# A nanobody against Leptospiraceae holo-[acyl-carrier-protein] synthase

A lysine projecting from a helix, with a cluster of phenylalanines nearby, marked the site this nanobody (VHH) was modelled against. The target was holo-[acyl-carrier-protein] synthase from Leptospiraceae. All structures were computed, and the effect of each sequence change was judged from those predictions rather than measured.

Target sequence: MKIRVGNDLIENSRISEVYTKFGKKFLEKVFTEIEIDYCLGKKDPIPHLAARFCCKEAFIKAIDLPDGVALDFREIELTGNHFGKKYIKLTGKADFYFREQGFEEITVSITHTENYANAVILLYGKES

Starting nanobody: EVQLVESGGGLVQAGGSLRLSCVASGIEIGLDAIAWYRQPPGNERDWVATIGLFTTYYADSVKGRFTVSRDNAKNTLYLQMNSLEPEDTATYYCWDDDHSIWGQGTLVTVSS

Predicted structure:
Amino acid sequence: MKIRVGNDLIENSRISEVYTKFGKKFLEKVFTEIEIDYCLGKKDPIPHLAARFCCKEAFIKAIDLPDGVALDFREIELTGNHFGKKYIKLTGKADFYFREQGFEEITVSITHTENYANAVILLYGKES
Amino acid sequence: EVQLVESGGGLVQAGGSLRLSCVASGIEIGLDAIAWYRQPPGNERDWVATIGLFTTYYADSVKGRFTVSRDNAKNTLYLQMNSLEPEDTATYYCWDDDHSIWGQGTLVTVSS
Repeated sequence: MKIRVGNDLIENSRISEVYTKFGKKFLEKVFTEIEIDYCLGKKDPIPHLAARFCCKEAFIKAIDLPDGVALDFREIELTGNHFGKKYIKLTGKADFYFREQGFEEITVSITHTENYANAVILLYGKES
Repeated sequence: EVQLVESGGGLVQAGGSLRLSCVASGIEIGLDAIAWYRQPPGNERDWVATIGLFTTYYADSVKGRFTVSRDNAKNTLYLQMNSLEPEDTATYYCWDDDHSIWGQGTLVTVSS
């Protein structure tokens, strides 16, 4: 079994600062409509946005990207339609590299406190 | 309209330092993934570093010597180059991945 791990921790205030400065432009640049709708439905969106950002960074740390390749953060989506269970949906270059490297499944765990958000991602596939 | 303009290149002795600037106009770059590339004489462009929203990535050949920073108020990207070596001689370009735009380049020459 082939396994890769990615982990990201961010101060919620860093997300808050960028959101205050750029507003909707920031949201639409980094997050999908599903992520935006979910997070803005919360009393305080910031920790939830930060956790979703951590998912994107954790995936990028886990995957082996060629030098200079950047992914669109929206290609790495945290969603929860499966009876409330959180999972990662990949599109575009994120999905291409994931499959090209022989991965088949993603497991994700997120958490946040008042001040921090964290995500851990495991990528795994059969063999070799 | 939309431009990236590099400046700060020049002649410098090996072991010296230089700071390059990339000023954006016609677009706001504060949210963009922006990279520095360099093209040594007679060679292809090589990736040097990328600054994203919160994280900066460096090519192995420049780690510990080069630092990228962003000043959103000035809509400007910087490349601080320390401990320069003759192999760092190149034309340096900034690249905005989100807008698919290159700057015109600035020449850095490192003498022995």

Numbering ran sequentially along each chain, not by an antibody scheme. In the starting model, the nanobody's Glu28 in CDR1 formed a salt bridge with target Lys25, while Asp32 and CDR3's Asp98 both paired with target Lys29. Nanobody Leu31 lay against target Phe22, Lys25, Phe26 and Lys29. In CDR2, Leu53 touched target Phe26, Phe54 rested among target Ile10, Arg14, Ile15, Val18 and Phe53, and Tyr57 hydrogen-bonded to target Glu57. Framework Trp47 met the target loop at Asp67 and Gly68.

Each trial made replacements in the nanobody and was compared with the template, meaning the best design up to that point.

## CDR2 and the acidic side chains

Trial 1 made Gly52→Gln and Asp98→Ser, and predicted binding improved greatly. Gly52 had made no steady contact, whereas Gln52 hydrogen-bonded to the backbone of target Leu71 and lay against target Phe73. Ser98 kept a hydrogen bond to target Lys29 in place of the salt bridge. Nanobody Leu53 also reached target Phe53 and Phe73, although Phe54 lost a backbone hydrogen bond to target Arg14. The new anchoring of CDR2 was a plausible cause, but neither replacement was tested alone. Both entered the template.

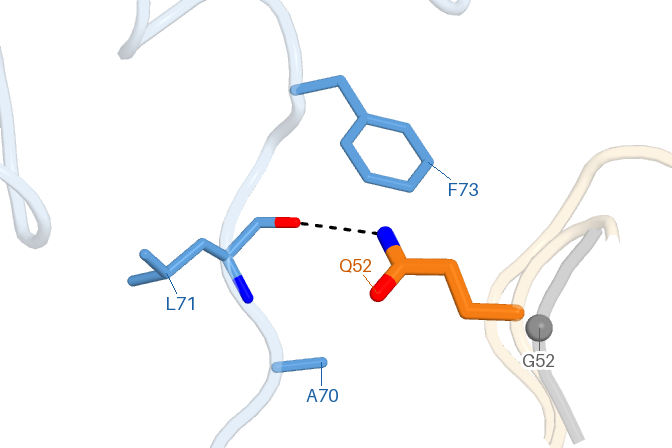
Gly52→Gln beside target Ala70, Leu71 and Phe73, with the old side chain gray, the new one orange and target residues blue. Only one of the repeated predictions is pictured each time, with dashes for its possible hydrogen bonds; the text goes by what most predictions agree on, which may be fewer bonds.

Trial 2 introduced Gly30→Lys and Phe54→Ile, and predicted affinity worsened. Lys30 leaned on target Phe22, which glycine had only grazed. Ile54 kept target Arg14 and Phe53 and restored the backbone hydrogen bond, but let go of Ile10, Ile15 and Val18. Either the thinner packing or an added positive charge near the target's lysines could have been responsible.

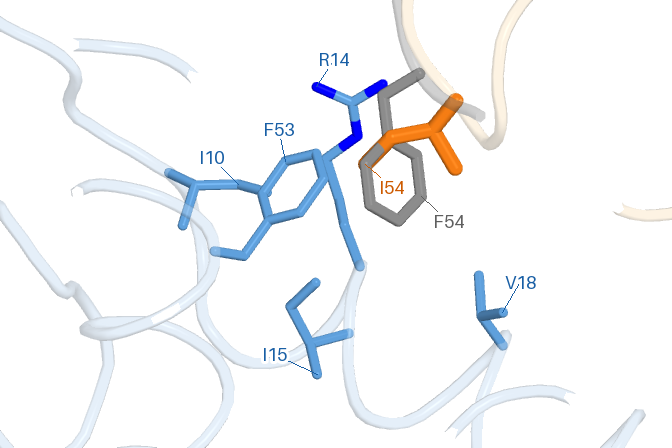
Phe54→Ile with target Ile10, Arg14, Ile15, Val18 and Phe53.

With Glu28→Asp and Asp32→Asn in trial 3, the modelled complex appeared about as stable as the template's. The shorter Asp28 still touched target Phe22 and paired with Lys25. Asn32 exchanged the salt bridge to target Lys29 for a hydrogen bond, suggesting that a neutral polar partner could serve there. The template stayed as it was.

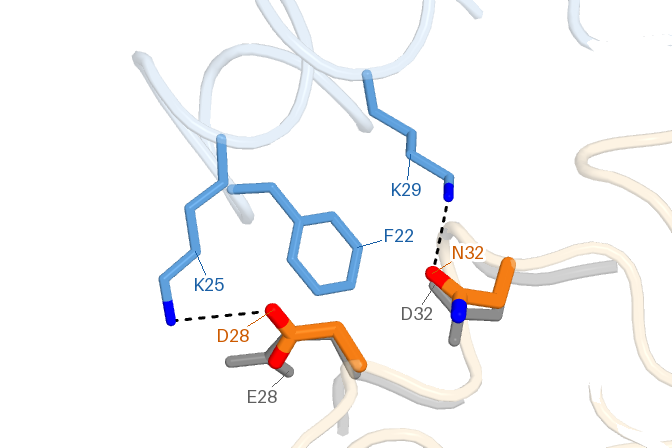
Glu28→Asp and Asp32→Asn with target Phe22, Lys25 and Lys29.

The expected effect of Glu28→Tyr and Phe54→Trp, in trial 4, was weaker binding. Tyr28 stayed on target Phe22 but could not form the salt bridge to Lys25. Trp54 kept most of phenylalanine's neighbours except target Ile10, and nanobody Leu53 came away from target Phe26. The larger ring may have sat less deeply and displaced the loop.

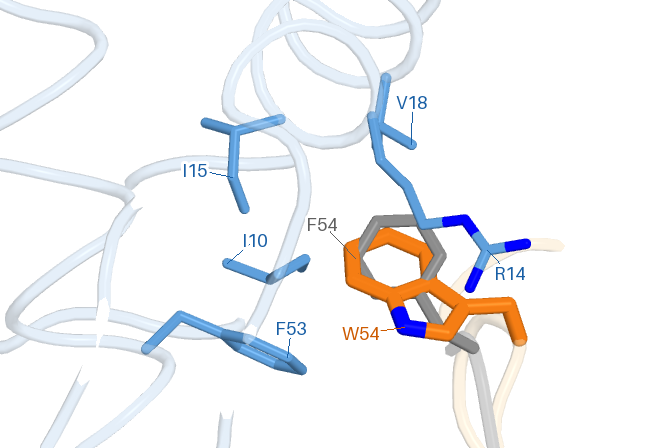
Phe54→Trp with target Ile10, Arg14, Ile15, Val18 and Phe53.

## The helix from Phe22 to Lys29 and the adjoining pocket

After Glu28→Arg and Leu31→Trp in trial 5, predicted binding fell sharply. Arg28 made no steady contact, having put a positive charge where an acid had paired with target Lys25. Trp31 kept leucine's partners and added target Lys29, but nanobody Ser98 lost its hydrogen bond to that lysine. Charge repulsion and crowding were both possible causes.

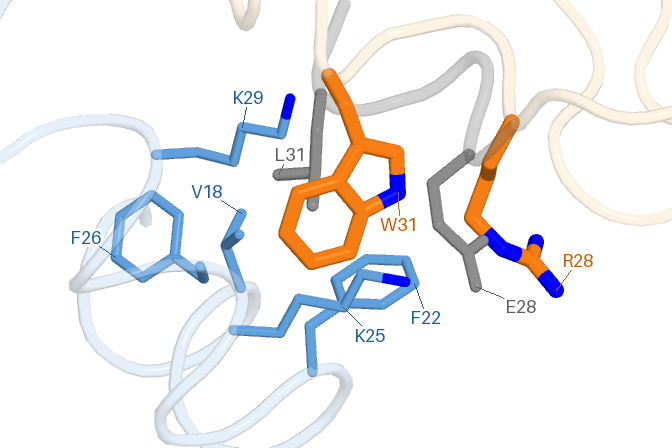
Leu31→Trp and Glu28→Arg with target Val18, Phe22, Lys25, Phe26 and Lys29.

Trial 6 combined Glu28→Ser with Phe54→Ile, and predicted affinity was maintained. Ser28 lost both target Phe22 and Lys25. Ile54 held target Ile10, Arg14 and Phe53 and made the backbone hydrogen bond, while nanobody Leu53 gained target Val30 and Thr55 gained target Glu57. The Lys25 salt bridge thus seemed dispensable in this setting, and Ile54 tolerable, which cast suspicion on Lys30 in trial 2. Neither replacement was kept.

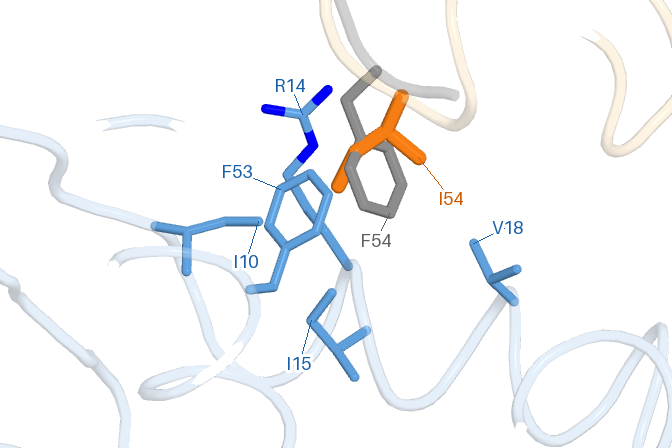
Phe54→Ile among target Ile10, Arg14, Ile15, Val18 and Phe53.

Carrying Gln52→Phe and Phe54→Ile, the trial 7 complex was modelled as less stable than the template's. Phe52 touched target Lys29 and Phe73 but had no way to hydrogen-bond to the Leu71 backbone. Nanobody Leu53 lost target Phe73, and Glu28 lost its salt bridge. Because Ile54 sat much as in trial 6, position 52 was the likelier source of the loss.

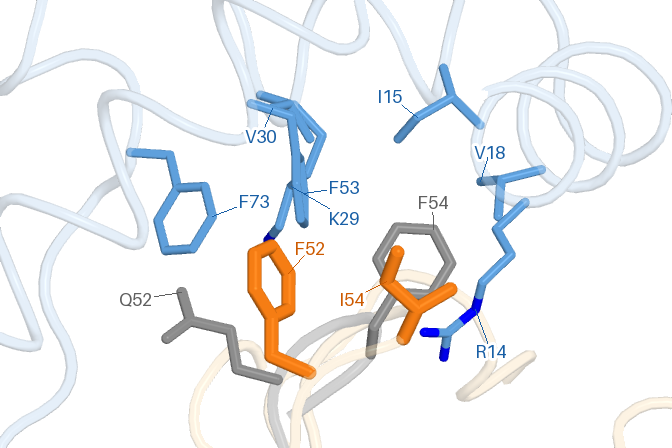
Phe54→Ile and Gln52→Phe with target Arg14, Ile15, Val18, Lys29, Val30, Phe53 and Phe73.

In trial 8, Leu31→Phe and Tyr57→Ile were expected to make binding much weaker. Phe31 added target Lys29 to leucine's contacts, but nanobody Glu28 slipped off target Phe22. Tyr57 had by then only brushed target Glu57 and Ile60, and Ile57 made no steady contact. These small changes did not explain so large a drop, though a ring at 31 may have fitted the helix poorly.

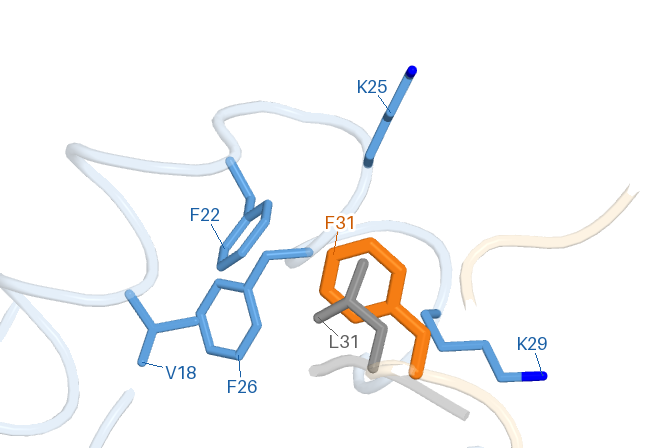
Leu31→Phe with target Val18, Phe22, Lys25, Phe26 and Lys29.

Predicted binding after Leu31→Val and Gln52→Tyr, in trial 9, was greatly reduced. The shorter Val31 kept target Phe22 and Phe26 and touched Lys29, but no longer reached Lys25. Tyr52 lay on target Phe73 without the Leu71 hydrogen bond. As in trial 7, a ring seemed a poor substitute for glutamine's amide, although valine may have shared the cost.

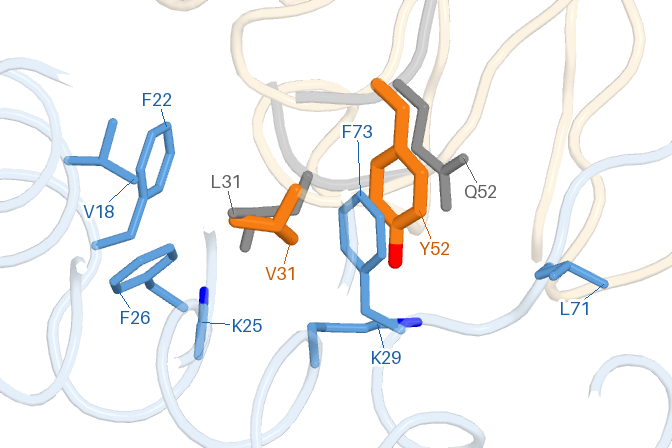
Leu31→Val and Gln52→Tyr with target Val18, Phe22, Lys25, Phe26, Lys29, Leu71 and Phe73.

## The CDR2 tip and the surface around target Phe53

Trial 10 paired Asp32→Trp with Phe54→Glu, and predicted affinity worsened severely. The variant could not be placed reliably on the target, so its contacts were unknown. Chemically, it removed an acid from beside target Lys29 and put one where phenylalanine had filled a largely hydrophobic pocket, a costly place for a charge even with target Arg14 nearby.

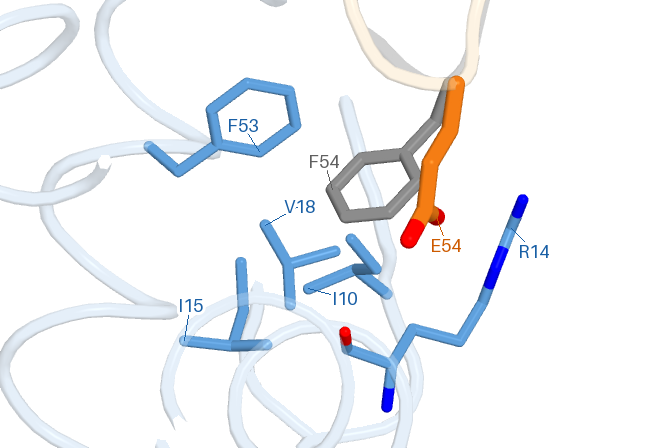
Phe54→Glu, with the variant laid onto the template's pose, beside target Ile10, Arg14, Ile15, Val18 and Phe53.

With Leu53→Lys and Phe54→Trp in trial 11, the computed complex appeared far less stable than the template's. Again the model settled on no dependable arrangement. Leu53 had lain against target Phe26, Phe53 and Phe73, so a charge among those rings, next to a bulkier residue at 54, may have unseated the CDR2 tip.

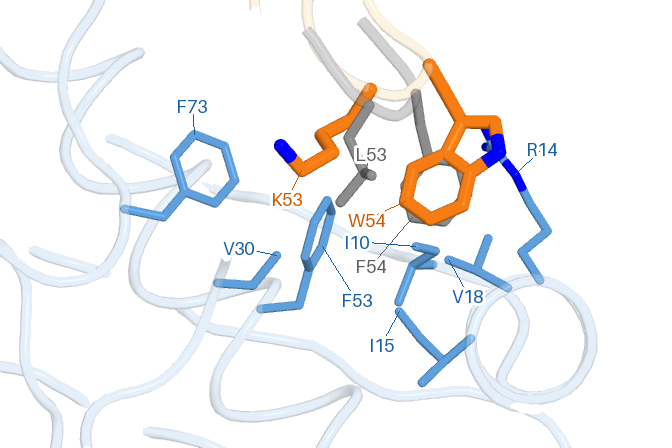
Phe54→Trp and Leu53→Lys with target Ile10, Arg14, Ile15, Val18, Val30, Phe53 and Phe73.

Trial 12 made Asp32→Trp and Phe54→Ile, and the predicted effect was weaker binding. Trp32 merely rested against target Lys29, and Ser98 lost its hydrogen bond as well, leaving the lysine without either polar partner. Ile54 sat as in trial 6. The drop was milder than with the same tryptophan in trial 10, so isoleucine appeared to suit position 54 better than glutamate.

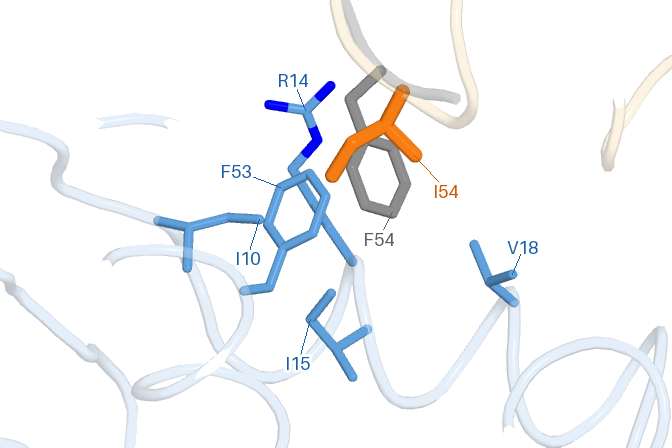
Phe54→Ile against target Ile10, Arg14, Ile15, Val18 and Phe53.

Binding after Leu53→Lys and Asp97→Gln, in trial 13, was predicted to be much reduced. Lys53 kept target Phe53 and Phe73 and traded Phe26 for Val30. In CDR3, Gln97 touched target Ala70 and hydrogen-bonded to its backbone, where aspartate had hardly reached. That new bond did not rescue the design, probably because the lysine's charge lay in nonpolar surroundings.

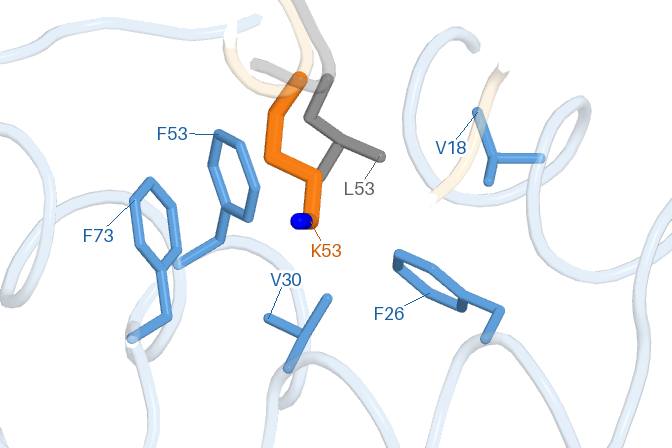
Leu53→Lys with target Val18, Phe26, Val30, Phe53 and Phe73.

Trial 14 brought in Leu31→Tyr and Phe54→Gln, and computed affinity dropped steeply. No trustworthy binding geometry emerged. Both replacements put polar groups into hydrophobic contacts, one by target Phe22 and Phe26 and the other by target Ile10 and Val18, and their effects could not be separated.

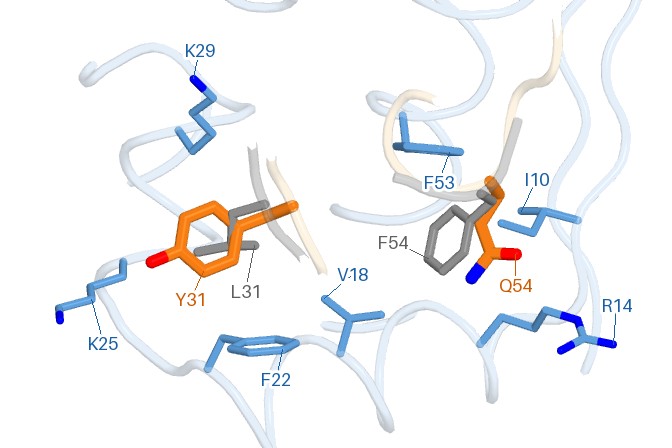
Phe54→Gln and Leu31→Tyr with target Ile10, Arg14, Val18, Phe22, Lys25, Lys29 and Phe53.

## Target Lys29, Phe73 and the edges of the site

Carrying Asp32→Ala and Leu53→Thr, the trial 15 complex looked far less stable in the model than the template's. Ala32 gave up the salt bridge and scarcely touched target Lys29. The small, polar Thr53 kept target Phe53 but lost Phe26 and Phe73. Charge pairing and hydrophobic packing were thus reduced together.

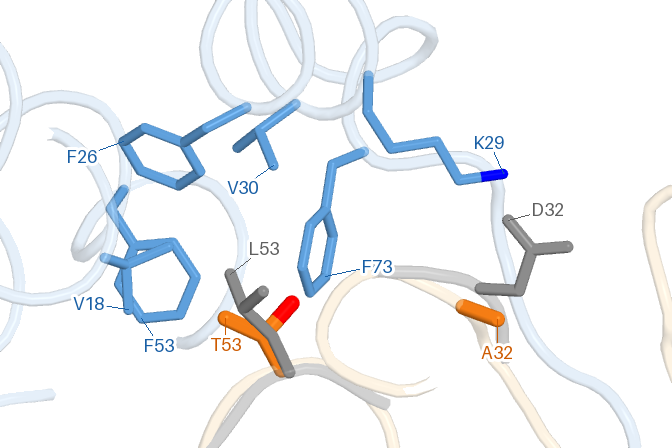
Leu53→Thr and Asp32→Ala with target Val18, Phe26, Lys29, Val30, Phe53 and Phe73.

The expected effect of Gln52→Tyr and Ser98→Tyr, in trial 16, was much weaker binding. Tyr52 again touched target Phe73 without bonding to the Leu71 backbone. Tyr98 lay against target Lys29 where serine had hydrogen-bonded to it. At both positions, added bulk apparently could not make up for a lost polar contact.

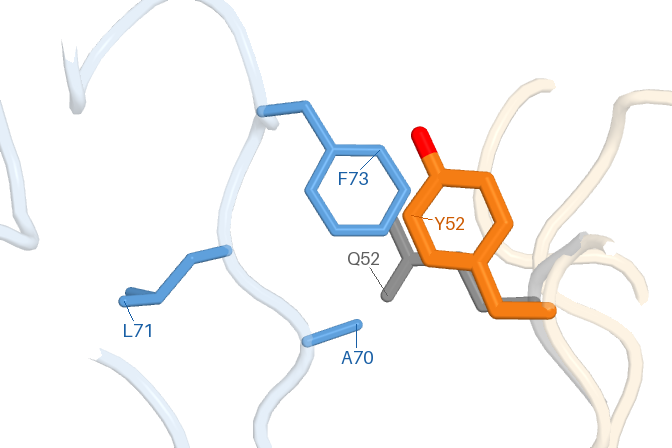
Gln52→Tyr with target Ala70, Leu71 and Phe73.

Following Asp32→Gln and Leu53→Val in trial 17, predicted binding was reduced. Gln32 hydrogen-bonded to target Lys29, much as asparagine had without penalty in trial 3. Val53 retained target Phe73 but lost Phe26 and Phe53, which made the shorter hydrophobic side chain the more probable cause.

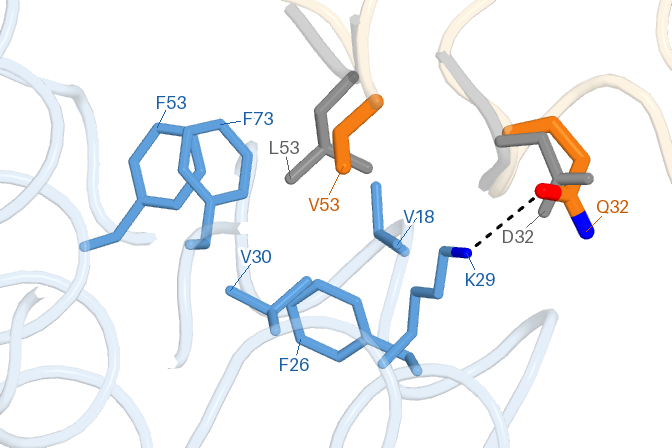
Leu53→Val and Asp32→Gln with target Val18, Phe26, Lys29, Val30, Phe53 and Phe73.

Trial 18 introduced Gly30→Ala and Leu53→Phe, and predicted affinity improved. Ala30 set a methyl group against target Phe22 without adding a charge. The nanobody's new Phe53 met target Val30, Phe53 and Phe73, giving up Phe26, while nanobody Phe54 lost target Ile15. A larger ring plausibly filled this aromatic patch better, though alanine may also have contributed. Both replacements entered the template.

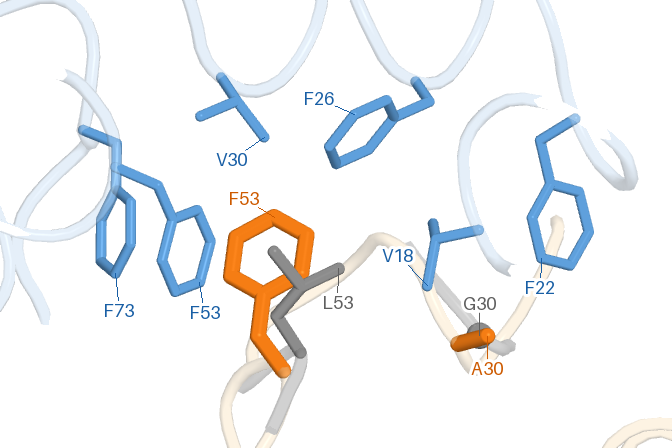
Leu53→Phe and Gly30→Ala with target Val18, Phe22, Phe26, Val30, Phe53 and Phe73.

With Tyr57→Lys and His99→Asp in trial 19, the predicted complex appeared about as stable as the new template's. Lys57 only skimmed target Ile60 and Leu65, much as tyrosine had skimmed Glu57 and Ile60. Neither side chain at nanobody position 99 made steady contact. Both positions seemed peripheral, and the template was retained.

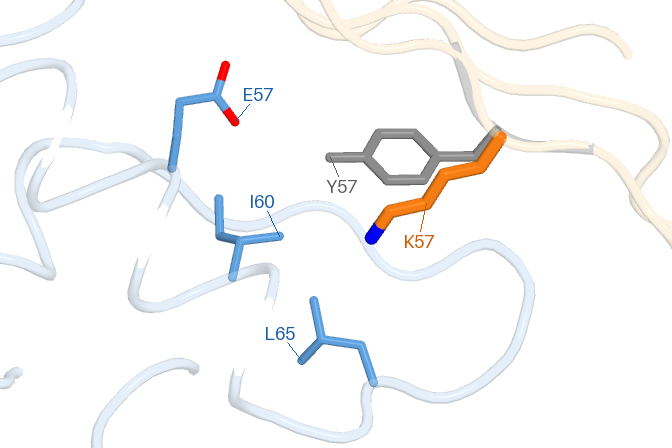
Tyr57→Lys with target Glu57, Ile60 and Leu65.

## The whole interface

The best design came from trial 18 and carried Gly30→Ala, Gly52→Gln, Leu53→Phe and Asp98→Ser. It was predicted to bind far better than the starting nanobody, with a confidently modelled interface.

Final nanobody: EVQLVESGGGLVQAGGSLRLSCVASGIEIALDAIAWYRQPPGNERDWVATIQFFTTYYADSVKGRFTVSRDNAKNTLYLQMNSLEPEDTATYYCWDDSHSIWGQGTLVTVSS

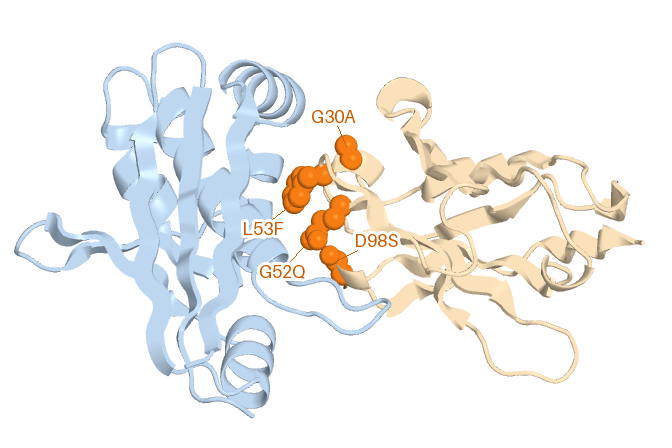
The final complex, with the target pale blue, the nanobody pale orange and side chains that differ from the start as orange spheres.

The predictions favored a hydrophobic CDR2 tip with a polar anchor beside it. At nanobody position 52, that anchor was glutamine, able to bond to the target's Leu71 backbone where aromatic rings could not. Position 53 did best with a large nonpolar side chain against target Val30, Phe53 and Phe73, and designs with lysine, threonine or valine there fared worse. Position 54 suited phenylalanine in the pocket by target Ile10, Arg14 and Val18. Isoleucine was tolerated in one pairing, while tryptophan, glutamate and glutamine appeared only in poorer designs.

In CDR1, the predictions favored leucine at 31, a small residue at 30, and an acid or amide at 32 facing target Lys29. Position 28 accepted an acid or serine, and nanobody positions 57 and 99 seemed to contribute little. Framework Trp47 and CDR2 Thr55, which hydrogen-bonded to target Glu57 in the final model, were never varied. Since every trial changed two residues, the warnings remained inferences: avoid charges in the hydrophobic patches, positive side chains near the target's lysines, and bulky rings at 31 or in place of hydrogen-bonding side chains.